Researcher: The target is a putative phage-associated protein from Propionibacteriaceae: MVTPRDVADYIAGTGFTLTGEMQLQKLLYYVQAWSLAWDGSPVFDESIEAWTDGPVLRSIRHVDLTSLGHHVPTDLTQSQRATVDAVLRHYGNHGGKYLSGVTHGEKPWRQARQGLAADEPGSTPIDPATMMREYSTQAAQGRGPTRRATFTAADHDRADLLHRGARISRQWSRAMALLAR

The starting antibody Fv, numbered sequentially along each chain: VH: EVQLQESGPSLVKPSQTLSLTCSVTGDSNNGYNVSWIRKFPGNKLEYMGYIKGNGEINYHPSLKSRISITRDTSKNQYYLQLNSVTTEDTATYYCARGLFDYWGQGTSVTVSS VL: DIVLTQSPATLSVTPGDSVSLSCRASQSIDRRLHWYQQKSHESPRLLIKYASLLESGIPSRFSGSGSGTDFTLSINSVETEDFGMYFCQQNYRKVPTFGGGTKLEIK

Predicted complex (target, then binder):
Amino acid sequence: MVTPRDVADYIAGTGFTLTGEMQLQKLLYYVQAWSLAWDGSPVFDESIEAWTDGPVLRSIRHVDLTSLGHHVPTDLTQSQRATVDAVLRHYGNHGGKYLSGVTHGEKPWRQARQGLAADEPGSTPIDPATMMREYSTQAAQGRGPTRRATFTAADHDRADLLHRGARISRQWSRAMALLAR
Amino acid sequence: EVQLQESGPSLVKPSQTLSLTCSVTGDSNNGYNVSWIRKFPGNKLEYMGYIKGNGEINYHPSLKSRISITRDTSKNQYYLQLNSVTTEDTATYYCARGLFDYWGQGTSVTVSS
Amino acid sequence: DIVLTQSPATLSVTPGDSVSLSCRASQSIDRRLHWYQQKSHESPRLLIKYASLLESGIPSRFSGSGSGTDFTLSINSVETEDFGMYFCQQNYRKVPTFGGGTKLEIK
Repeated sequence: MVTPRDVADYIAGTGFTLTGEMQLQKLLYYVQAWSLAWDGSPVFDESIEAWTDGPVLRSIRHVDLTSLGHHVPTDLTQSQRATVDAVLRHYGNHGGKYLSGVTHGEKPWRQARQGLAADEPGSTPIDPATMMREYSTQAAQGRGPTRRATFTAADHDRADLLHRGARISRQWSRAMALLAR
Repeated sequence: EVQLQESGPSLVKPSQTLSLTCSVTGDSNNGYNVSWIRKFPGNKLEYMGYIKGNGEINYHPSLKSRISITRDTSKNQYYLQLNSVTTEDTATYYCARGLFDYWGQGTSVTVSS
Repeated sequence: DIVLTQSPATLSVTPGDSVSLSCRASQSIDRRLHWYQQKSHESPRLLIKYASLLESGIPSRFSGSGSGTDFTLSINSVETEDFGMYFCQQNYRKVPTFGGGTKLEIK
């Protein structure tokens, strides 16, 4: 499982220039969000908290942006890299303040802030299930980023699954034929 | 979808200035580096320089005295100027984005009297 | 400058063969080595970044390996669309450089 820092290092290594920590925090949030929506799984395990200014990863607080991109994590899968690239294409023209505002209008942050005044400090974890539902709904409505199609690792996994499925199906057919006697 | 396209003259006389434009369209994002790369006859590729999303510029040292890279973010266009060209600057010129994951189609430039 | 030396300069193969292309750096560049394909009259296409990370949309018959100074691009079962030039490129320090290329051609 990769860390938020690994994803941040990958972002910096794409030749994308981060404008500040708030932008990085929101980009990392959307990487996790769209991974949940598209792949049904998180990129990283760290909980994302609903702070006044939007989703926050504690491990990324006060990161030195100039220190990023010097170590490229080899743990990111092709699908995870495609997700990061899609998030950068869709959200990357916007600074952190704009992206913070976008998160304030979406259910995951709003749900974690229920019962708090707009300016009231809070750190409630954002529910991954709510994230998956929100961004899957956006995708179904034709909103949000789109990933480049891949047929490399996924095609390998599908081919292997189809091969296993065919073998199991043949075993099942033999068993059913024996029982029919 | 991101697309890059180079434009400019196909023929330039020695000692003149070569000026090229890179237009970025589609799902364009000005946060990425944009680089200029050229391919000489004989298939040799040479990095020329880039401009970062924050406007910071880096030039190949061998070209530093005669190269200029600029941009207009409102038009999503990037510009290359190469001064005092010689026949050795004859090449196909490309712009590329990021870690060169998107390239323009290239524009062929001949430097000849 | 960091010099990248590609070998062989030309590799003649029959479709279906598996091949390996070499790139050697004049100093250690860790894993900051990237592979591109360029077919006639086309722009370069990124295949692999950071020595081994396959780009989205690139067929799984392509793979990369290596670290430090010695890097390999492998094509398992070459297809007719794979013929063309292959370049390695480093971005370890200030000035990116490219290798001289390997031409993959039909025997």

Modeller: Every structure and every effect on binding here comes from computation, not measurement.

Researcher: The first design combines heavy G31L and N33Q with light K49L and L54Y. Heavy G31 and N33 make backbone hydrogen bonds to target T17 and G15, while light K49 and L54 bond to target Y10 and to Q78 and R81, respectively. What happens?

Modeller: Predicted affinity falls sharply. No reliable pose emerges, so the new contacts are unknown and no single mutation can be blamed.

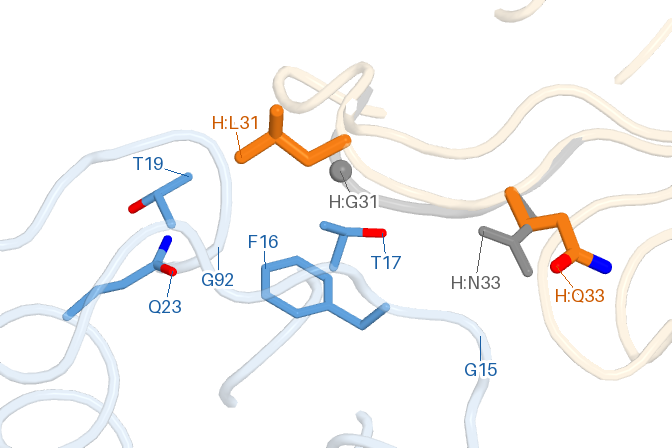
Heavy G31L and N33Q overlaid on the earlier pose near target G15, F16 and T17, with old side chains gray, new ones orange and target residues blue. Only one of the repeated predictions is pictured each time, with dashes for its possible hydrogen bonds; the discussion ignores those that don't recur across predictions.

Researcher: Back on the starting sequence, what about heavy D27L and light Y50K? D27 forms a salt bridge with target R89; Y50 bonds to target G13's backbone and rests against V72.

Modeller: A predicted loss. The antibody sits differently, with heavy L27 grazing target D85 and light K50 pairing with D75. That new salt bridge apparently cannot make up for the contacts surrendered.

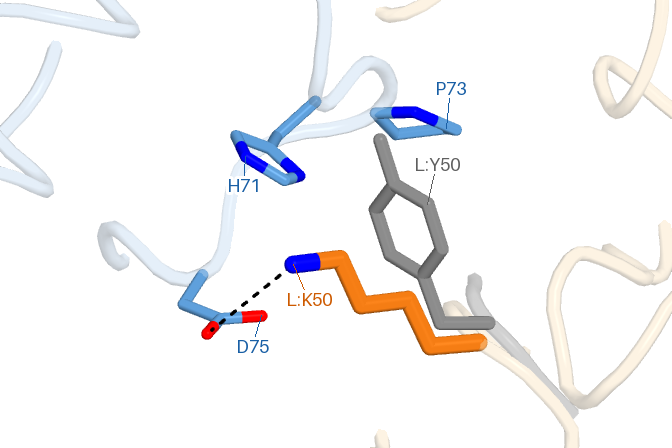
Light Y50K in the new pose, with target H71, P73 and D75.

Researcher: Next come heavy N54D, where CDR-H2 leans on target T17, and light V95T, at a position with no stable target contact.

Modeller: Predicted affinity rises, and both are carried into the running best. Heavy D54 still leans on T17, light T95 stays out of contact, and light L54 loses its bond to target Q78. The contacts don't explain the gain.

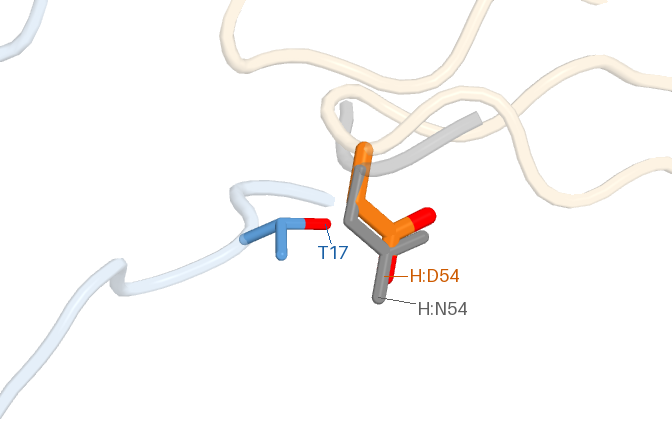
Heavy N54D beside target T17.

Researcher: And heavy N33S with E56K? N33 lies against target G15 and bonds to it backbone to backbone; E56 has no lasting contact.

Modeller: The predicted loss is large. S33 keeps the backbone bond but not the packing, K56 finds no partner, and heavy N29 loses contacts with target L88 and N93. A looser CDR-H1 or the charge reversal could contribute; this design can't separate them.

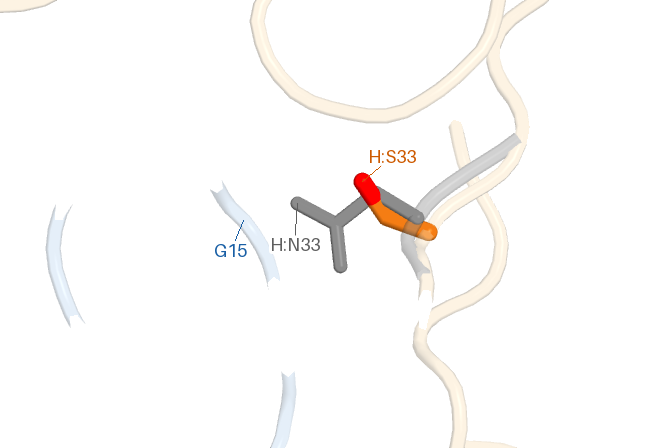
Heavy N33S in the new pose, beside target G15.

Researcher: Suppose we make heavy D27G and G53S with light Y50G and L53F. Heavy D27 and G53 now just brush target R89 and T17, respectively. Light Y50 covers target G13 and V72, and L53 meets R81.

Modeller: Predicted affinity drops steeply, and the pose shifts. Heavy G27 loses contact, while S53 bonds to target N93's backbone. Light F53 spreads over target Y10, G13, T14, V72 and R81 as G50 nearly lets go. The phenylalanine may be filling space the tyrosine vacates, without replacing its hydrogen bond.

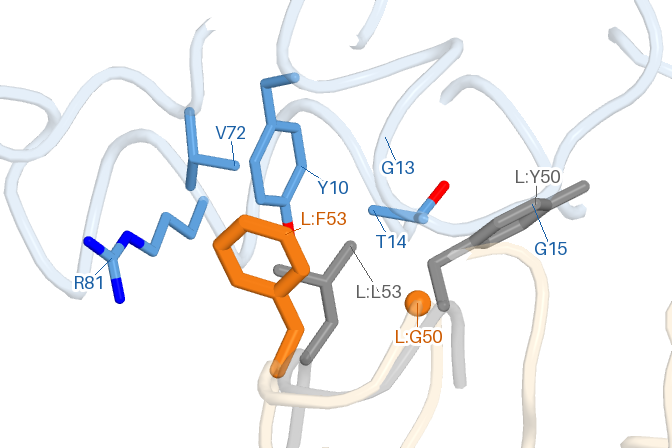
Light L53F and Y50G in the new pose, among target Y10, G13, T14, V72 and R81.

Researcher: How about heavy G53Q, at that glycine near target T17, with light R32L, replacing an arginine that bonds to target G69's backbone?

Modeller: A large predicted loss, with no dependable pose. Leucine's side chain cannot donate that hydrogen bond, and glutamine may strain a loop that suits glycine. Either could matter.

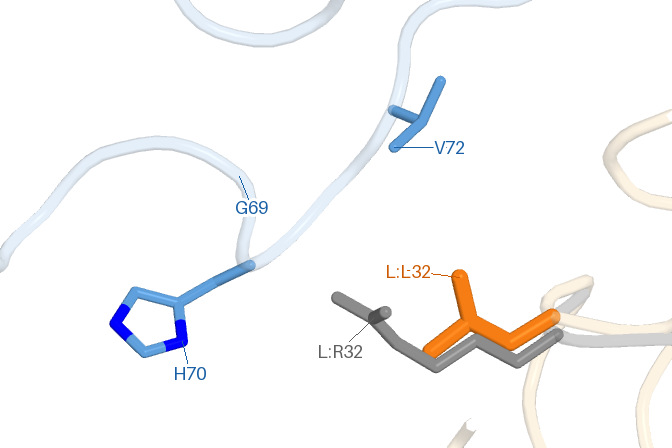
Light R32L overlaid on the earlier pose, near target G69, H70 and V72.

Researcher: Take light R31T and K49L. R31 lies against target T74. K49, a framework residue, packs against and bonds to target Y10, and forms a salt bridge with D85.

Modeller: Again predicted affinity falls a long way, and the placement is uncertain. Both designs containing K49L behave this way, suggesting the lysine's polar contacts help, though neither isolates it.

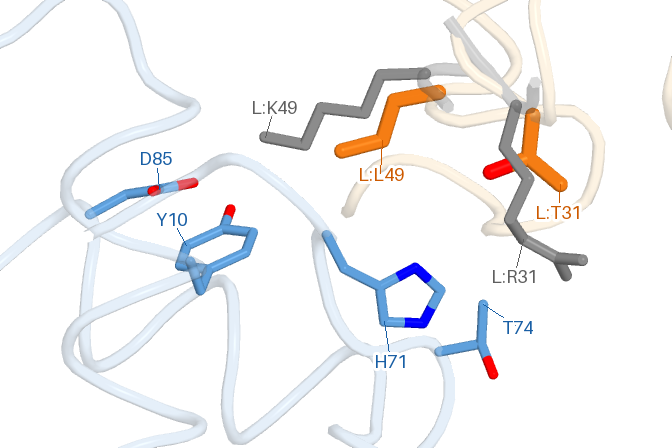
Light K49L and R31T overlaid on the earlier pose, with target Y10, T74 and D85.

Researcher: Now heavy Y32A and D101E with light E55R and S56N. Y32 rests on target F16 and bonds to R89's backbone. E55 pairs with target R148 and bonds to Q78, but lies near D85's like charge. D101 skims target R148, as does S56, which also nears Q78 and A82.

Modeller: The predicted loss is severe, and no pose is trustworthy. Removing the ring beside F16 and putting a positive charge near R148 are both plausible causes.

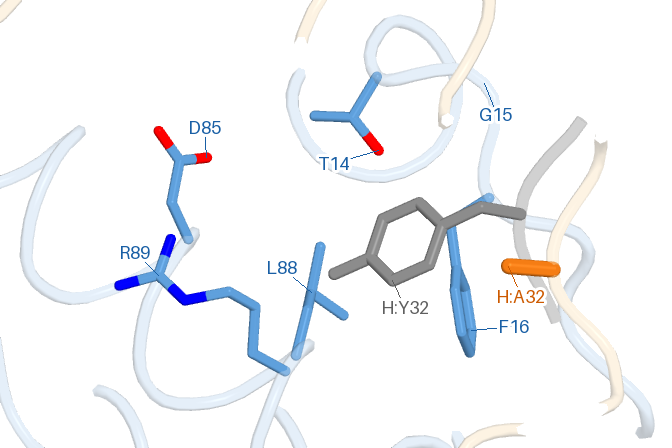
Heavy Y32A overlaid on the earlier pose, near target F16, L88 and R89.

Researcher: What about heavy Y32L, at that same tyrosine, alongside heavy S28V? S28 hydrogen-bonds to target N93.

Modeller: Predicted affinity falls heavily, without a convincing pose. Both mutations remove a hydroxyl, and leucine lacks the flat ring that probably suits F16, but their effects can't be separated here.

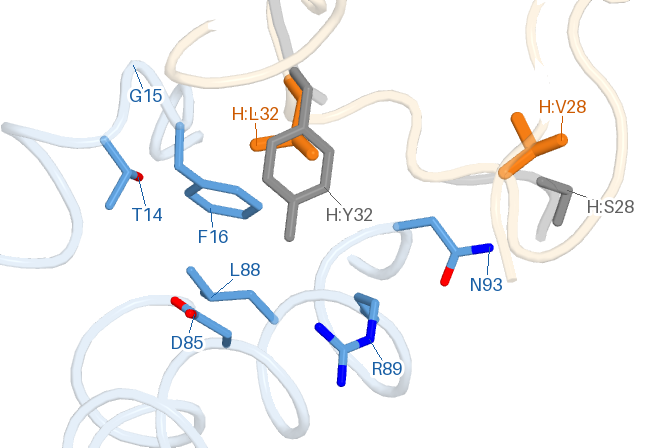
Heavy Y32L and S28V, with target F16, R89 and N93.

Researcher: Then heavy G31R and V34M. G31 holds target T17 through its backbone, and V34 has no persistent contact.

Modeller: This brings a predicted gain, and both join the running best. Heavy R31 keeps the backbone bond, adds a bond to T17's backbone, and lies along target F16, T17 and T19. Its long chain and hydrogen-donating tip seem suited to this loop. M34 stays off the target but could help indirectly.

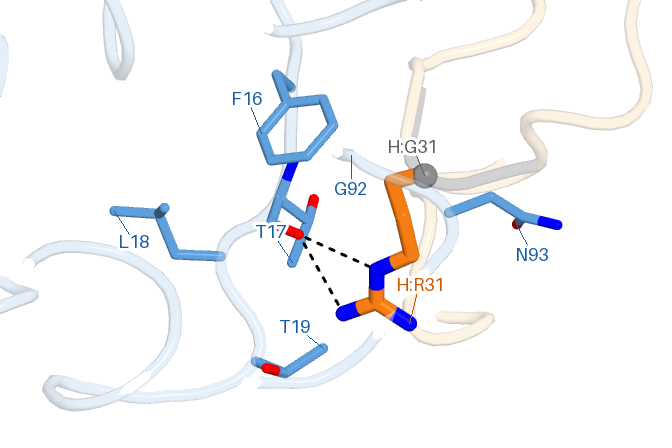
Heavy G31R beside target F16, T17, L18 and T19.

Researcher: On that background, consider heavy S28V, N33S, N58H and F100L. S28 bonds through its backbone to target N93, N33 packs against and bonds to target G15, and the others have no stable contact.

Modeller: Predicted affinity rises, making this the running best. V28 and S33 preserve the backbone bonds; H58 and L100 stay out of contact. Light R31 gains a bond to target V72's backbone, though light K49 nears R81's like charge. Heavy N29 and Y32 lose bonds to target L88 and R89, and heavy Y102 stops packing against R148. The contacts give no clear explanation, but S28V and N33S, both seen in earlier predicted losses, are tolerated in this company.

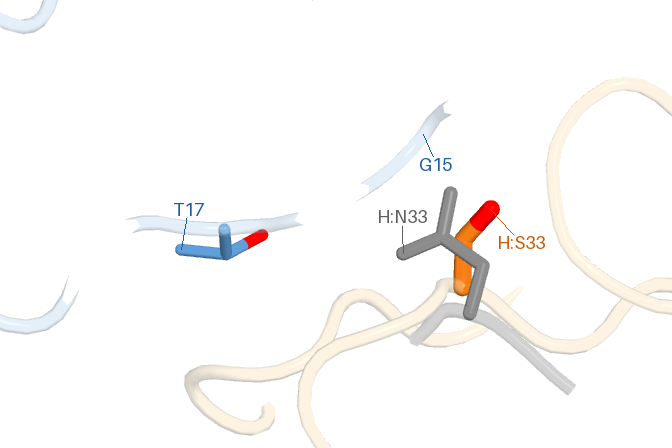
Heavy N33S with target G15 and T17.

Researcher: What follows from heavy Y102V with light Y50K? Y102 hydrogen-bonds to target R148, and Y50 still covers target G13 and V72, bonding to G13's backbone.

Modeller: A large predicted loss. V102 no longer reaches the target, and K50 keeps the packing without the bond. Light R31 also trades its bond to target V72 for packing. New bonds from heavy N29 to target L88 and light R32 to H70 apparently don't offset losing the tyrosines.

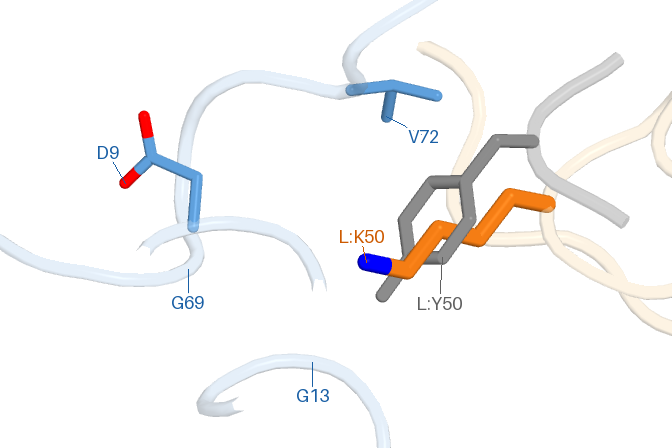
Light Y50K near target G13 and V72.

Researcher: Another design has heavy G53N with light R31N, Y50E and L53G. Heavy G53 grazes target T17. Light R31 contacts target V72 and T74, Y50 contacts G13 and V72, and L53 lies against T74 and R81.

Modeller: Predicted affinity plunges, and the pose is unresolved. Shortening these neighbouring light-chain side chains probably strips away much of their shared contact surface. Every replacement of heavy G53 has also accompanied a large predicted loss, though never alone.

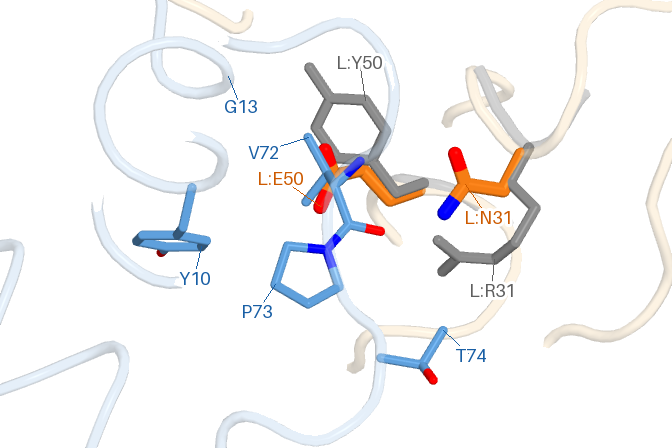
Light Y50E and R31N overlaid on the earlier pose, with target G13, V72 and T74.

Researcher: And heavy N29D, R31N and Y32L with light Y50F? N29 touches target N93, R31 runs along F16 to T19, and Y32 rests on F16. Light Y50 has its bond to target G13.

Modeller: The predicted fall is large. Heavy D29 touches target G92 and N93, and L32 still meets F16. N31 keeps the backbone pairing with T17 and bonds to G92, but misses L18 and T19. Light F50 packs as before, without the bond. Despite some added contacts elsewhere, heavy S33 and L99 lose their backbone bonds to target G15 and T14, suggesting that the heavy loops sit less snugly.

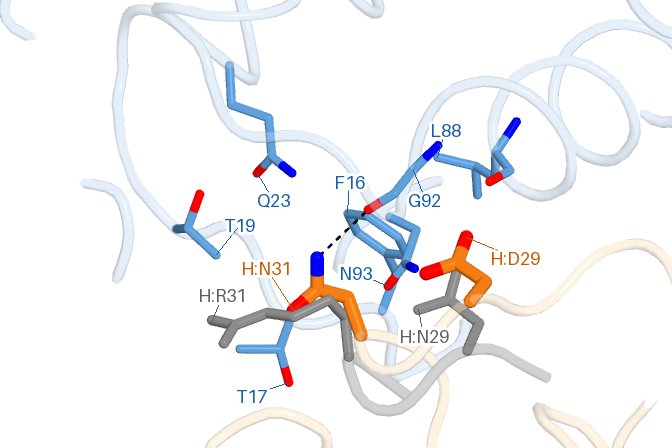
Heavy R31N and N29D, with target F16, T17, T19, G92 and N93.

Researcher: How do heavy K52G and light L54F fare? K52 only brushes target T17, and L54 bonds through its backbone to target R81.

Modeller: They give a large predicted loss. G52 loses contact, F54 keeps the bond, and light R31 loses its bond to target V72. Such modest changes hardly explain the size; glycine might make CDR-H2 too flexible.

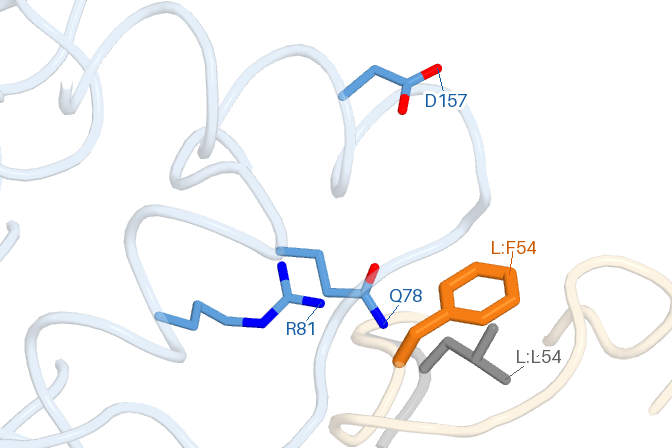
Light L54F near target Q78 and R81.

Researcher: Consider heavy N29L with light K49I, Y50W and L53Y. The old residues contact, in order, target N93; Y10; G13 and V72; and T74 and R81.

Modeller: Predicted affinity falls. Heavy L29 spreads onto target F16, L88 and G92. Light W50 adds target Y10 and P73, and Y53 bonds to the backbones of P73 and D75. However, I49 loses contact, W50 lacks the G13 bond, and heavy and light R31 slip off target T19 and T74, respectively. Broader packing seems not to repay those losses.

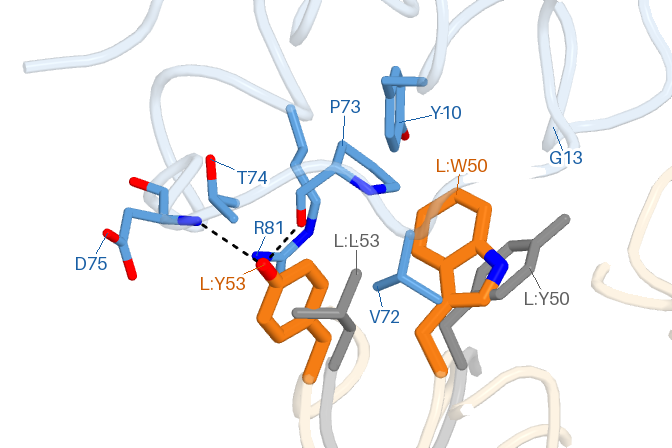
Light L53Y and Y50W, with target Y10, G13, P73, D75 and R81.

Researcher: What about heavy D54S, where the aspartate leans on target T17, and light S52K, where the serine just reaches target T74?

Modeller: Predicted affinity is essentially unchanged, so the running best stays. Heavy S54 eases off T17, light K52 settles against T74, and light R31 loses its bond to target V72. These small changes may cancel.

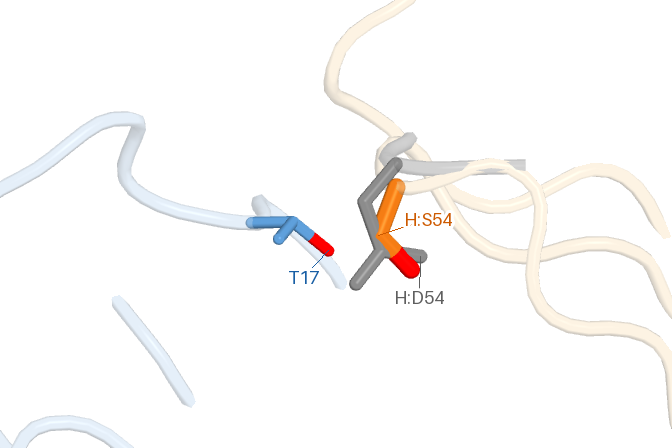
Heavy D54S beside target T17.

Researcher: Which design is best overall?

Modeller: The one carrying heavy S28V, G31R, N33S, V34M, N54D, N58H and F100L with light V95T. It has a confidently modelled interface and a large predicted gain over the start: VH: EVQLQESGPSLVKPSQTLSLTCSVTGDVNNRYSMSWIRKFPGNKLEYMGYIKGDGEIHYHPSLKSRISITRDTSKNQYYLQLNSVTTEDTATYYCARGLLDYWGQGTSVTVSS VL: DIVLTQSPATLSVTPGDSVSLSCRASQSIDRRLHWYQQKSHESPRLLIKYASLLESGIPSRFSGSGSGTDFTLSINSVETEDFGMYFCQQNYRKTPTFGGGTKLEIK

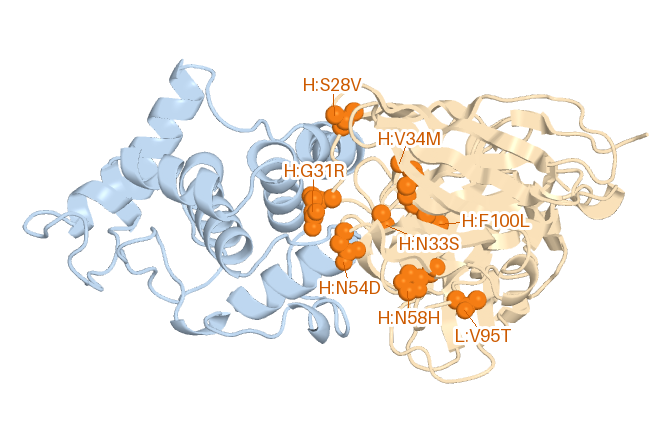
The final complex, with the target pale blue, the binder pale orange and side chains that differ from the start as orange spheres.

Researcher: So what does this target want from a binder?

Modeller: The predictions favor hydrogen bonds to its exposed backbone, supported by packing. On the heavy chain, L99, S33 and R31 pair backbone to backbone with target T14, G15 and T17. A long hydrogen donor such as arginine suits position 31, and tyrosine at 32 fits against target F16. Positions 28 and 33 bond through their backbones, to target N93 and G15, and can accept valine and serine. Heavy Y102 and E1 offer polar partners to target R148.

On the light chain, they favor tyrosine at 50, which both covers target V72 and bonds to G13, and lysine at 49 against target Y10. Arginines at 31 and 32 reach the backbone of target V72 and G69, while leucine at 53 lies against T74 and R81.

They argue against replacing heavy Y32 or G53, or light K49 or Y50, and against trading hydrogen bonds for hydrophobic bulk. Since every design combines mutations, these preferences remain inferences about individual positions.